Scientist: Which surface does this antibody Fv cover on its target, a bacterial HicA family toxin from a type II toxin-antitoxin system?

The target is: MPVTYDQFRQVLRKLGYELVRSRKHETWRLKLPDGTERTVRVSHQHGRDIPPPIFAEMLRQAGMTRDEFERWRRDP

The starting Fv is: VH: QVQLVQSGAEVKKPGSSVKVSCKASGYGALEYPISWVRQAPGQGLEWIGGIIPLYNVANYNAKFQGRVTITVDKSTTTAYMELSSLRSEDTAVYFCARSDYKLRFGALDVWGQGTTVTVSS VL: DIQMTQSPSSLSASVGDRVTITCKASQSISDKLAWYQQKPGKAPKFLIYAASNLYSGVPDRFSGSGSGTDFTLTISSLQPEDFATYFCQQYKDSPLTFGQGTKLEIK

The predicted pose of the binder on its target:
Amino acid sequence: MPVTYDQFRQVLRKLGYELVRSRKHETWRLKLPDGTERTVRVSHQHGRDIPPPIFAEMLRQAGMTRDEFERWRRDP
Amino acid sequence: QVQLVQSGAEVKKPGSSVKVSCKASGYGALEYPISWVRQAPGQGLEWIGGIIPLYNVANYNAKFQGRVTITVDKSTTTAYMELSSLRSEDTAVYFCARSDYKLRFGALDVWGQGTTVTVSS
Amino acid sequence: DIQMTQSPSSLSASVGDRVTITCKASQSISDKLAWYQQKPGKAPKFLIYAASNLYSGVPDRFSGSGSGTDFTLTISSLQPEDFATYFCQQYKDSPLTFGQGTKLEIK
Repeated sequence: MPVTYDQFRQVLRKLGYELVRSRKHETWRLKLPDGTERTVRVSHQHGRDIPPPIFAEMLRQAGMTRDEFERWRRDP
Repeated sequence: QVQLVQSGAEVKKPGSSVKVSCKASGYGALEYPISWVRQAPGQGLEWIGGIIPLYNVANYNAKFQGRVTITVDKSTTTAYMELSSLRSEDTAVYFCARSDYKLRFGALDVWGQGTTVTVSS
Repeated sequence: DIQMTQSPSSLSASVGDRVTITCKASQSISDKLAWYQQKPGKAPKFLIYAASNLYSGVPDRFSGSGSGTDFTLTISSLQPEDFATYFCQQYKDSPLTFGQGTKLEIK
């Protein structure tokens, strides 16, 4: 099933990422308990489906498999 | 519903190591952080540390100063806690417990049954 | 580290009594406080999170209150099955820390 940019943002929010403003892309940042950080860059698009190559890259930046992402998307 | 089942009791000599397993089962078994908590006989509860399985990130109570390693094996949905250089005061029941928060160590809503570790000469 | 101090260390009460246990944090923890019940030989049982929210399946005779540094667990009408030790736990900052426990004995 296709995933929209807003659906991806909702998973990032569930994980505790915070939006950091950028000029070209949104930068979403997560601080981990060991002091390291992860970042995911998200196009300014919203309800549009994420093209498959871009979705794969966003998953890689988030450090998630597709299956992990789908489980978190379903999690209330 | 998530269940946490721990490995069996251990009797150890001072200076040795112990590795306790905590198998998570049920829907979303390792979506939440796992903490390790111990309880010496007749004493209170002490947080040892925990792990965030999604990112394989562990955090430890400084009291255990390099003696503890917490790991997770996602393929078996099992967390491990290894405590080295054991001393008699490490005699305790060791619990694993799941955080109620997804990427932070929070309140502990599901607990394993406990693993008794006895350190004696 | 944030230290958690419970009062009293033990108490005896009768079935039907209203029982209050307090927990004090060494610095503000906002509402990041949980309460647990532990019976001998068993793992702790989750009761309350965020100071006042009752966990699913916990009898409504249990309630929690407080914010900042001072917190209270109340059992409005003590039942025989409430004999146990109760612990508070802060989850504001690492390391997670627990109170020393309050042993509740039923007369």

Colleague: It covers a hydrophobic patch formed by target L15, L30, L32 and P33, and reaches across to R71, W72 and D75. Binder residues carry HC or LC for heavy or light chain, and numbering is sequential along each chain. All structures and binding outcomes here are computed, not measured.

Scientist: What does HC E31->T + HC Y55->W do?

Colleague: It ranks worse than the start. HC E31 in CDR-H1 forms a salt bridge with target R71, while HC Y55 in CDR-H2 lies against target L30, L32 and R38 and hydrogen-bonds to Y17 and the A62 backbone. The variant cannot be placed reliably, so neither mutation can be singled out.

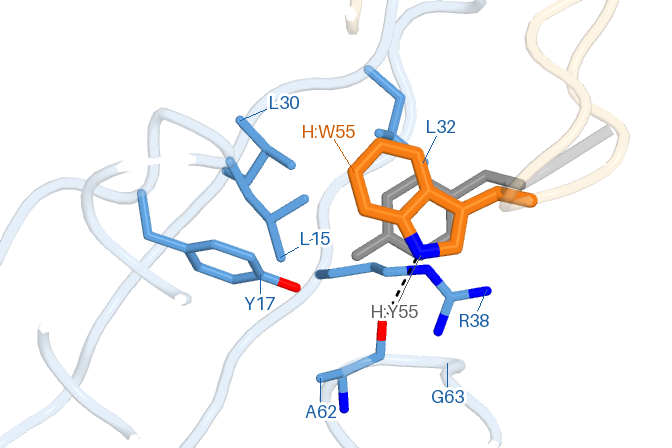
HC Y55->W is shown near target Y17, L30, L32 and R38, with the old side chain gray, the new one orange and target residues blue. The close-ups each come from a single predicted structure, whose polar contacts are dashed; the text goes by what most predictions agree on, which may be fewer bonds.

Scientist: And HC L103->F, in CDR-H3?

Colleague: It ranks about level, so the start remains the running best. Phenylalanine keeps leucine's contacts with target L15 and L30 and adds G16. The patch seems to accept a larger hydrophobic group without rewarding it.

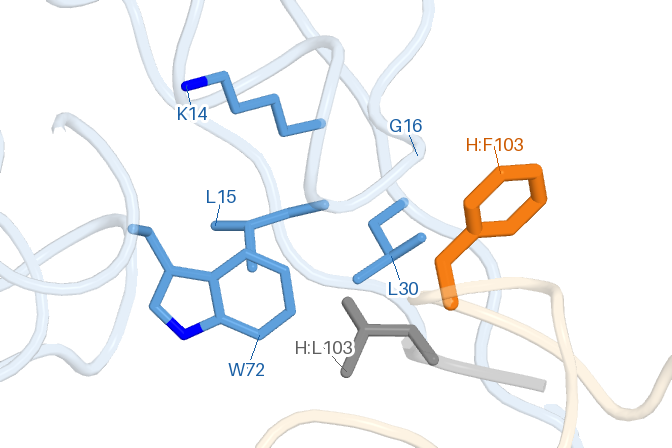
HC L103->F is shown with target L15, G16 and L30.

Scientist: What about HC L103->E?

Colleague: That is computed to be unfavorable. No dependable pose emerges, but replacing leucine with a carboxylate beside target L15 and L30 would plausibly bury a charge against nonpolar surface.

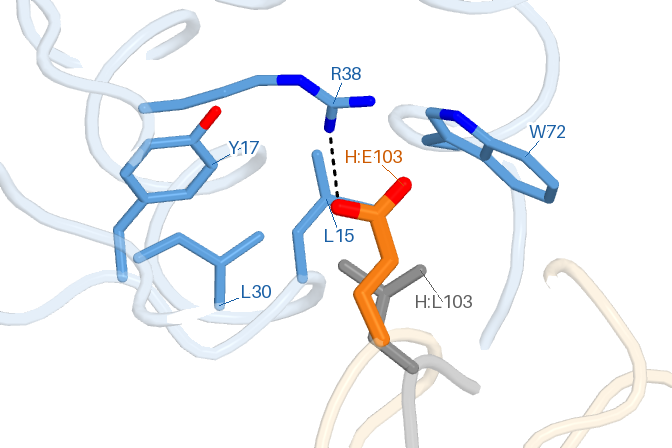
HC L103->E appears beside target L15, Y17 and L30.

Scientist: How does HC K102->W fare, next door?

Colleague: It is expected to be a weaker binder. The lysine rests against target W72 and pairs with D75. Tryptophan cannot form that salt bridge, a possible cause, though its placement is uncertain.

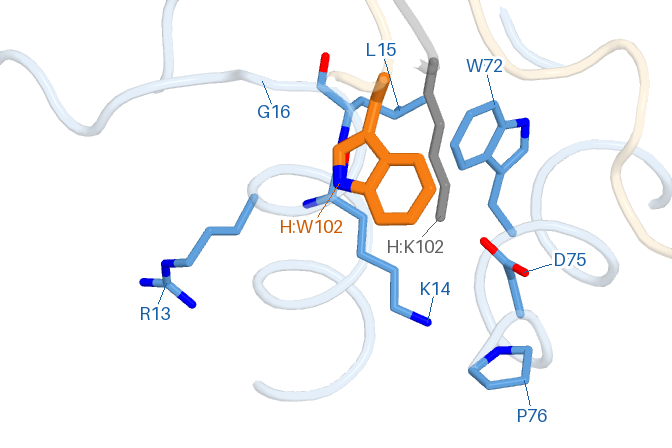
HC K102->W is drawn with target K14, L15, W72 and D75.

Scientist: What comes of HC Y32->N + HC A58->H?

Colleague: The ranking is essentially unchanged, and neither is kept. HC Y32 in CDR-H1 only grazes target D75, and asparagine makes no lasting contact. In CDR-H2, histidine brushes target D34 just as alanine does, so little changes at the interface.

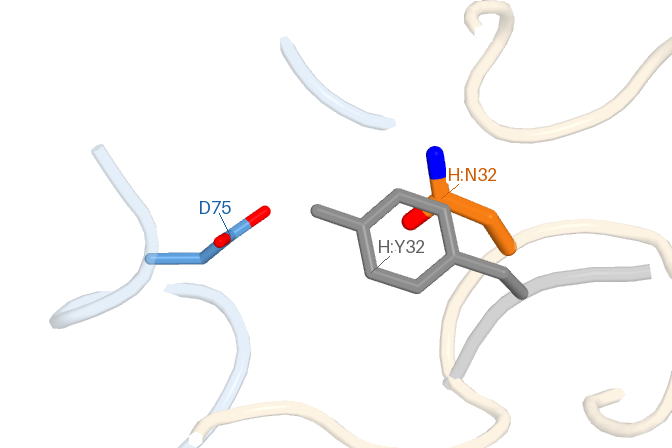
HC Y32->N is shown with target D75.

Scientist: And HC Y55->W + HC L103->W?

Colleague: This design ranks far worse. Both original residues touch target L30, so two bulky indoles may crowd one another. Without a trustworthy pose, that remains a guess.

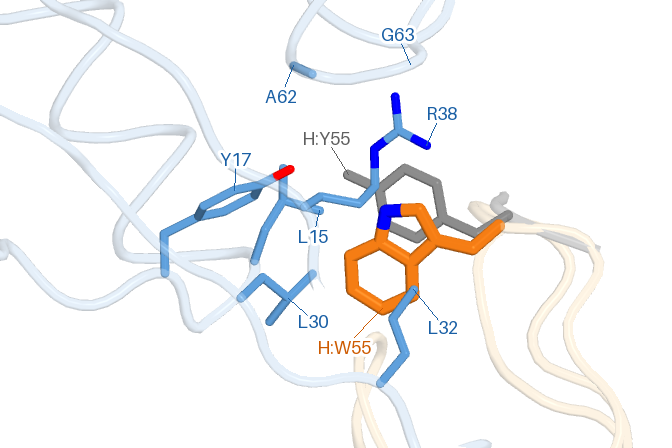
HC Y55->W is overlaid on the earlier pose near target Y17, L30, L32 and R38.

Scientist: What happens with HC K102->E?

Colleague: It is computed to be strongly unfavorable. The pose is unresolved, but swapping lysine for an acid probably turns attraction to target D75 into repulsion.

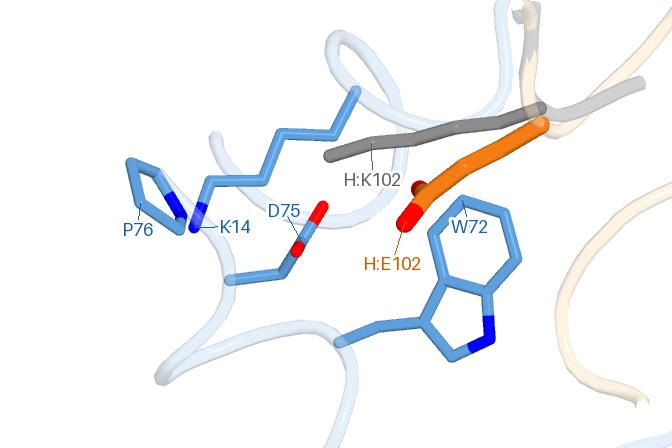
HC K102->E is overlaid on the earlier pose beside target K14, W72 and D75.

Scientist: How about HC Y32->R?

Colleague: It ranks better and becomes the running best. Where tyrosine only skims target D75, arginine forms a salt bridge. Its long, positively charged side chain appears well suited to reaching this acidic loop residue.

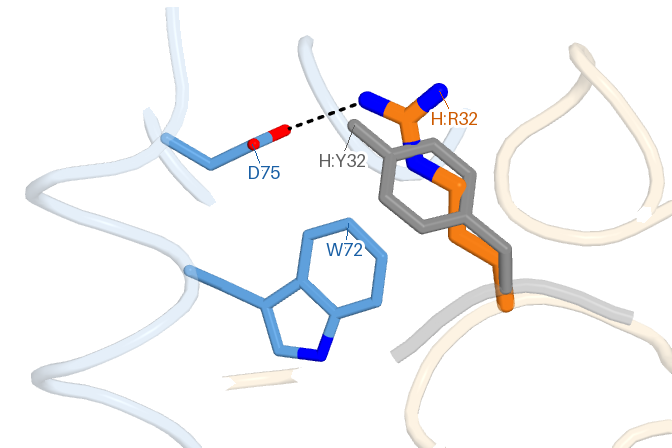
HC Y32->R appears with target W72 and D75.

Scientist: What does HC F105->L do on that background?

Colleague: A weaker binder is expected. This CDR-H3 ring lies against target P33, whereas leucine finds no stable contact. The binder shifts, bringing HC Y101 onto target G16 but taking HC Y55 off target Y17 and L30. The ring may therefore help set the binding orientation.

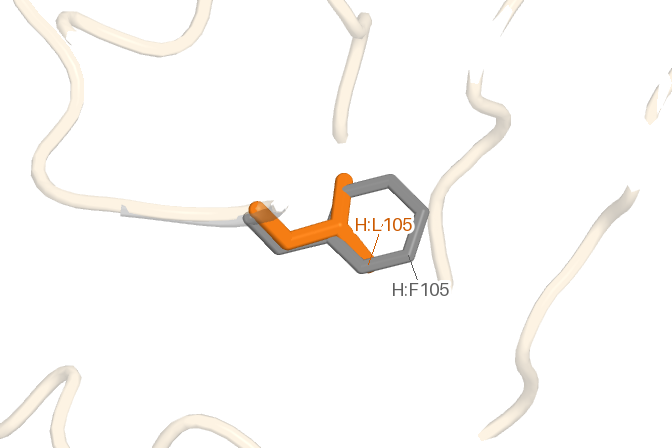
HC F105->L is shown with the old binder overlaid on the new pose.

Scientist: And HC Y55->F + HC A58->G?

Colleague: That ranks worse than the running best. Without the hydroxyl, HC position 55 loses its hydrogen bonds to target Y17 and A62, and its packing shrinks to L32. Glycine gives up a faint contact with target D34 and may loosen the loop. Either could contribute.

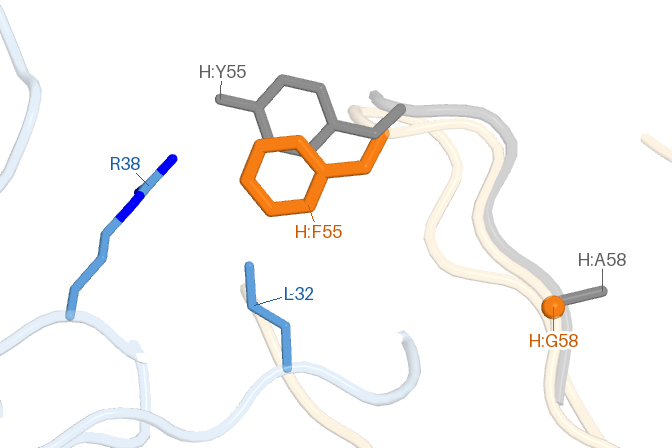
HC Y55->F + HC A58->G is shown near target L32 and R38, with the old binder overlaid on the new pose.

Scientist: What about HC V57->T + HC K102->Y?

Colleague: The pair is computed to be favorable, and both join HC R32 in the running best. Tyrosine stays against target W72, trades the D75 salt bridge for a hydrogen bond, and packs against K14 and L15. The pose shifts, with the backbones of HC Y102 and HC L103 hydrogen-bonding to those of target K14 and L15, and HC R104 bonding to the target G16 backbone.

Meanwhile, in CDR-H2, threonine loses valine's contact with target D34, and HC L54 leaves target M64 and E68. The closer CDR-H3 fit is a plausible explanation, though neither mutation is seen alone.

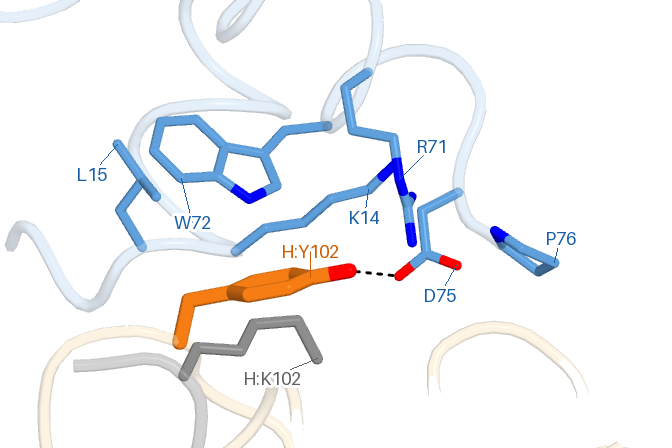
HC K102->Y is drawn among target K14, L15, W72 and D75.

Scientist: How does HC Y102->W + HC L103->K compare?

Colleague: It ranks worse. The backbone bonds and packing survive, but tryptophan loses the hydrogen bond to target D75. Lysine reaches target W72 while bringing a charge to hydrophobic L15 and L30. Both changes could carry a cost.

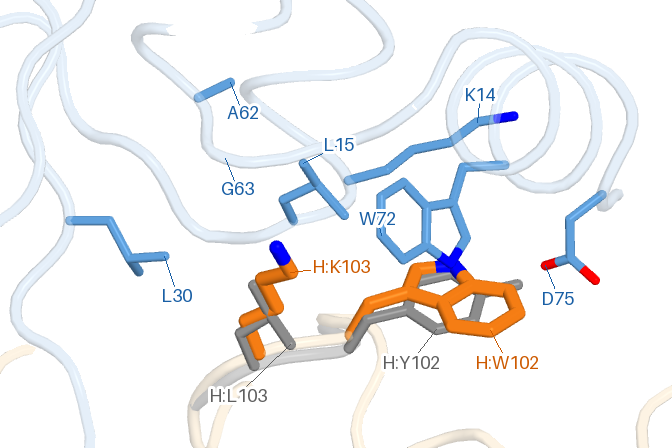
HC Y102->W + HC L103->K is shown with target K14, L15, L30, W72 and D75.

Scientist: And HC R32->Y + HC Y55->F?

Colleague: This is expected to be a much weaker binder. Restoring tyrosine removes the salt bridge to target D75, undoing an earlier gain. HC position 55 touches target L32 with either ring, so the contacts do not reveal its share of the drop.

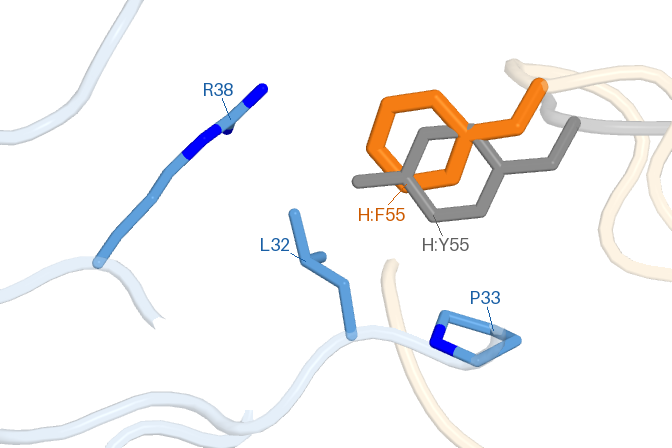
HC Y55->F appears near target L32, P33 and R38.

Scientist: What does LC K32->F do, in CDR-L1?

Colleague: It is computed to be unfavorable. Both side chains lie against target E18, but phenylalanine offers the acid no countercharge, and HC R104 also loses its salt bridge to that glutamate. This edge seems to prefer positive partners.

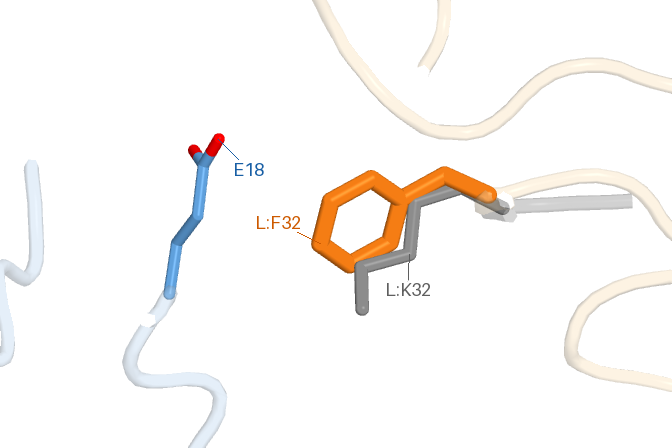
LC K32->F is shown beside target E18.

Scientist: What comes of HC I52->A + HC Y55->L?

Colleague: It ranks better, and both mutations enter the running best. The larger residues press on target P33 and L32 respectively, while their replacements only skim that area. HC T57 now settles against target P33 and D34, although HC R104 loses its bonds to target G16 and E18. Smaller side chains may let CDR-H2 sit more comfortably, but the contacts do not fully explain the gain.

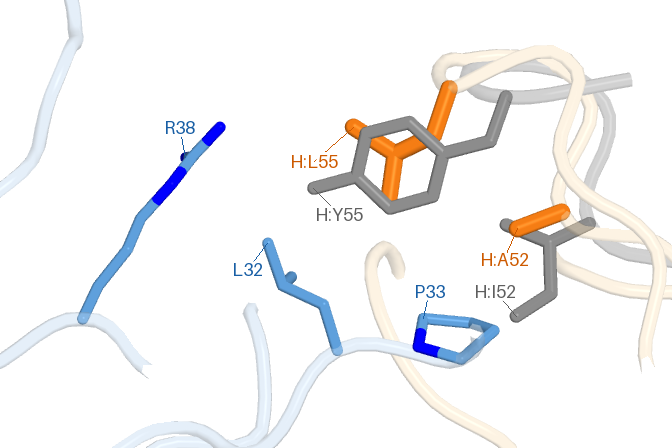
HC I52->A + HC Y55->L is drawn with target L32, P33 and R38.

Scientist: How about HC L55->F + LC K32->D?

Colleague: That design ranks far worse. Phenylalanine regains packing against target L32, but aspartate replaces the lysine's salt bridge to target E18 with two neighboring negative charges. Repulsion is a likely contributor, and the larger ring may also matter.

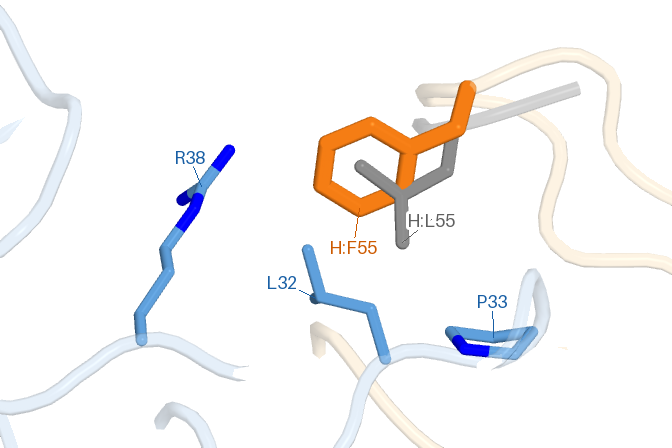
HC L55->F is shown near target L32, P33 and R38.

Scientist: And HC E31->W + HC R32->Y?

Colleague: It is expected to be a weaker binder. The salt bridges to target R71 and D75 both disappear. Tryptophan spreads over target R71, W72 and D75, and tyrosine hydrogen-bonds to D75, but these contacts apparently do not make up for the paired charges.

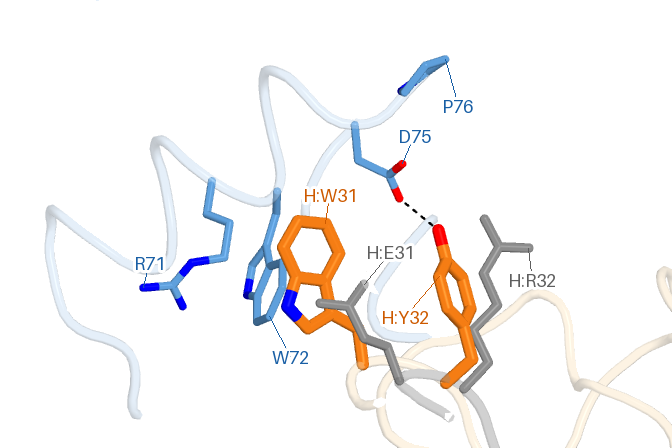
HC E31->W + HC R32->Y appears with target R71, W72 and D75.

Scientist: Which design is best overall?

Colleague: The one carrying HC Y32->R + HC I52->A + HC Y55->L + HC V57->T + HC K102->Y. It ranks far better than the start, and its interface is predicted with confidence.

Its sequence is: VH: QVQLVQSGAEVKKPGSSVKVSCKASGYGALERPISWVRQAPGQGLEWIGGIAPLLNTANYNAKFQGRVTITVDKSTTTAYMELSSLRSEDTAVYFCARSDYYLRFGALDVWGQGTTVTVSS VL: DIQMTQSPSSLSASVGDRVTITCKASQSISDKLAWYQQKPGKAPKFLIYAASNLYSGVPDRFSGSGSGTDFTLTISSLQPEDFATYFCQQYKDSPLTFGQGTKLEIK

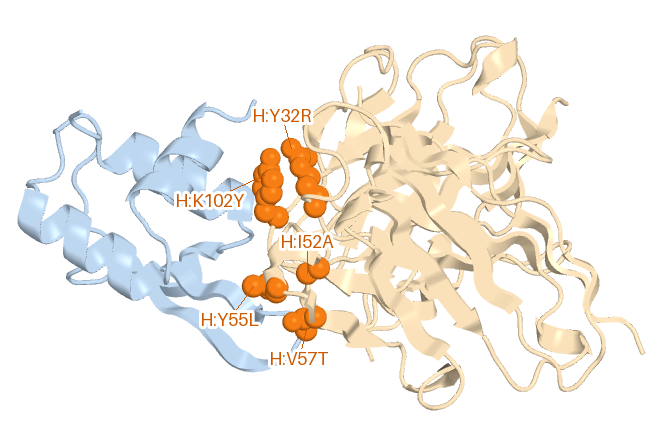
The whole final complex is shown with the target pale blue, the binder pale orange and side chains that differ from the start as orange spheres.

Scientist: So what does this target want from a binder?

Colleague: The predictions favor a hydrophobic and aromatic center with matched charges around it. CDR-H3 carries the center, bonding to the backbone of target K14 and L15. HC Y101 covers target L15 and G16, and HC Y102 offers a ring to target W72 and a hydrogen bond to D75. HC position 103 suits leucine or phenylalanine against target L15 and L30, and HC position 105 prefers its ring against target P33.

At the rim, they favor acidic HC E31 opposite target R71, basic HC R32 opposite target D75, and LC K32 opposite target E18, which LC K92 also pairs with. In CDR-H2, smaller residues at HC positions 52 and 55 are favored together in the shifted pose, with HC T57 against target P33 and D34.

The predictions argue against acids facing target D75 or E18, charge at HC position 103, and trading the CDR-H1 salt bridges for aromatic bulk. Every design that introduces tryptophan also ranks worse, though most carry a second mutation.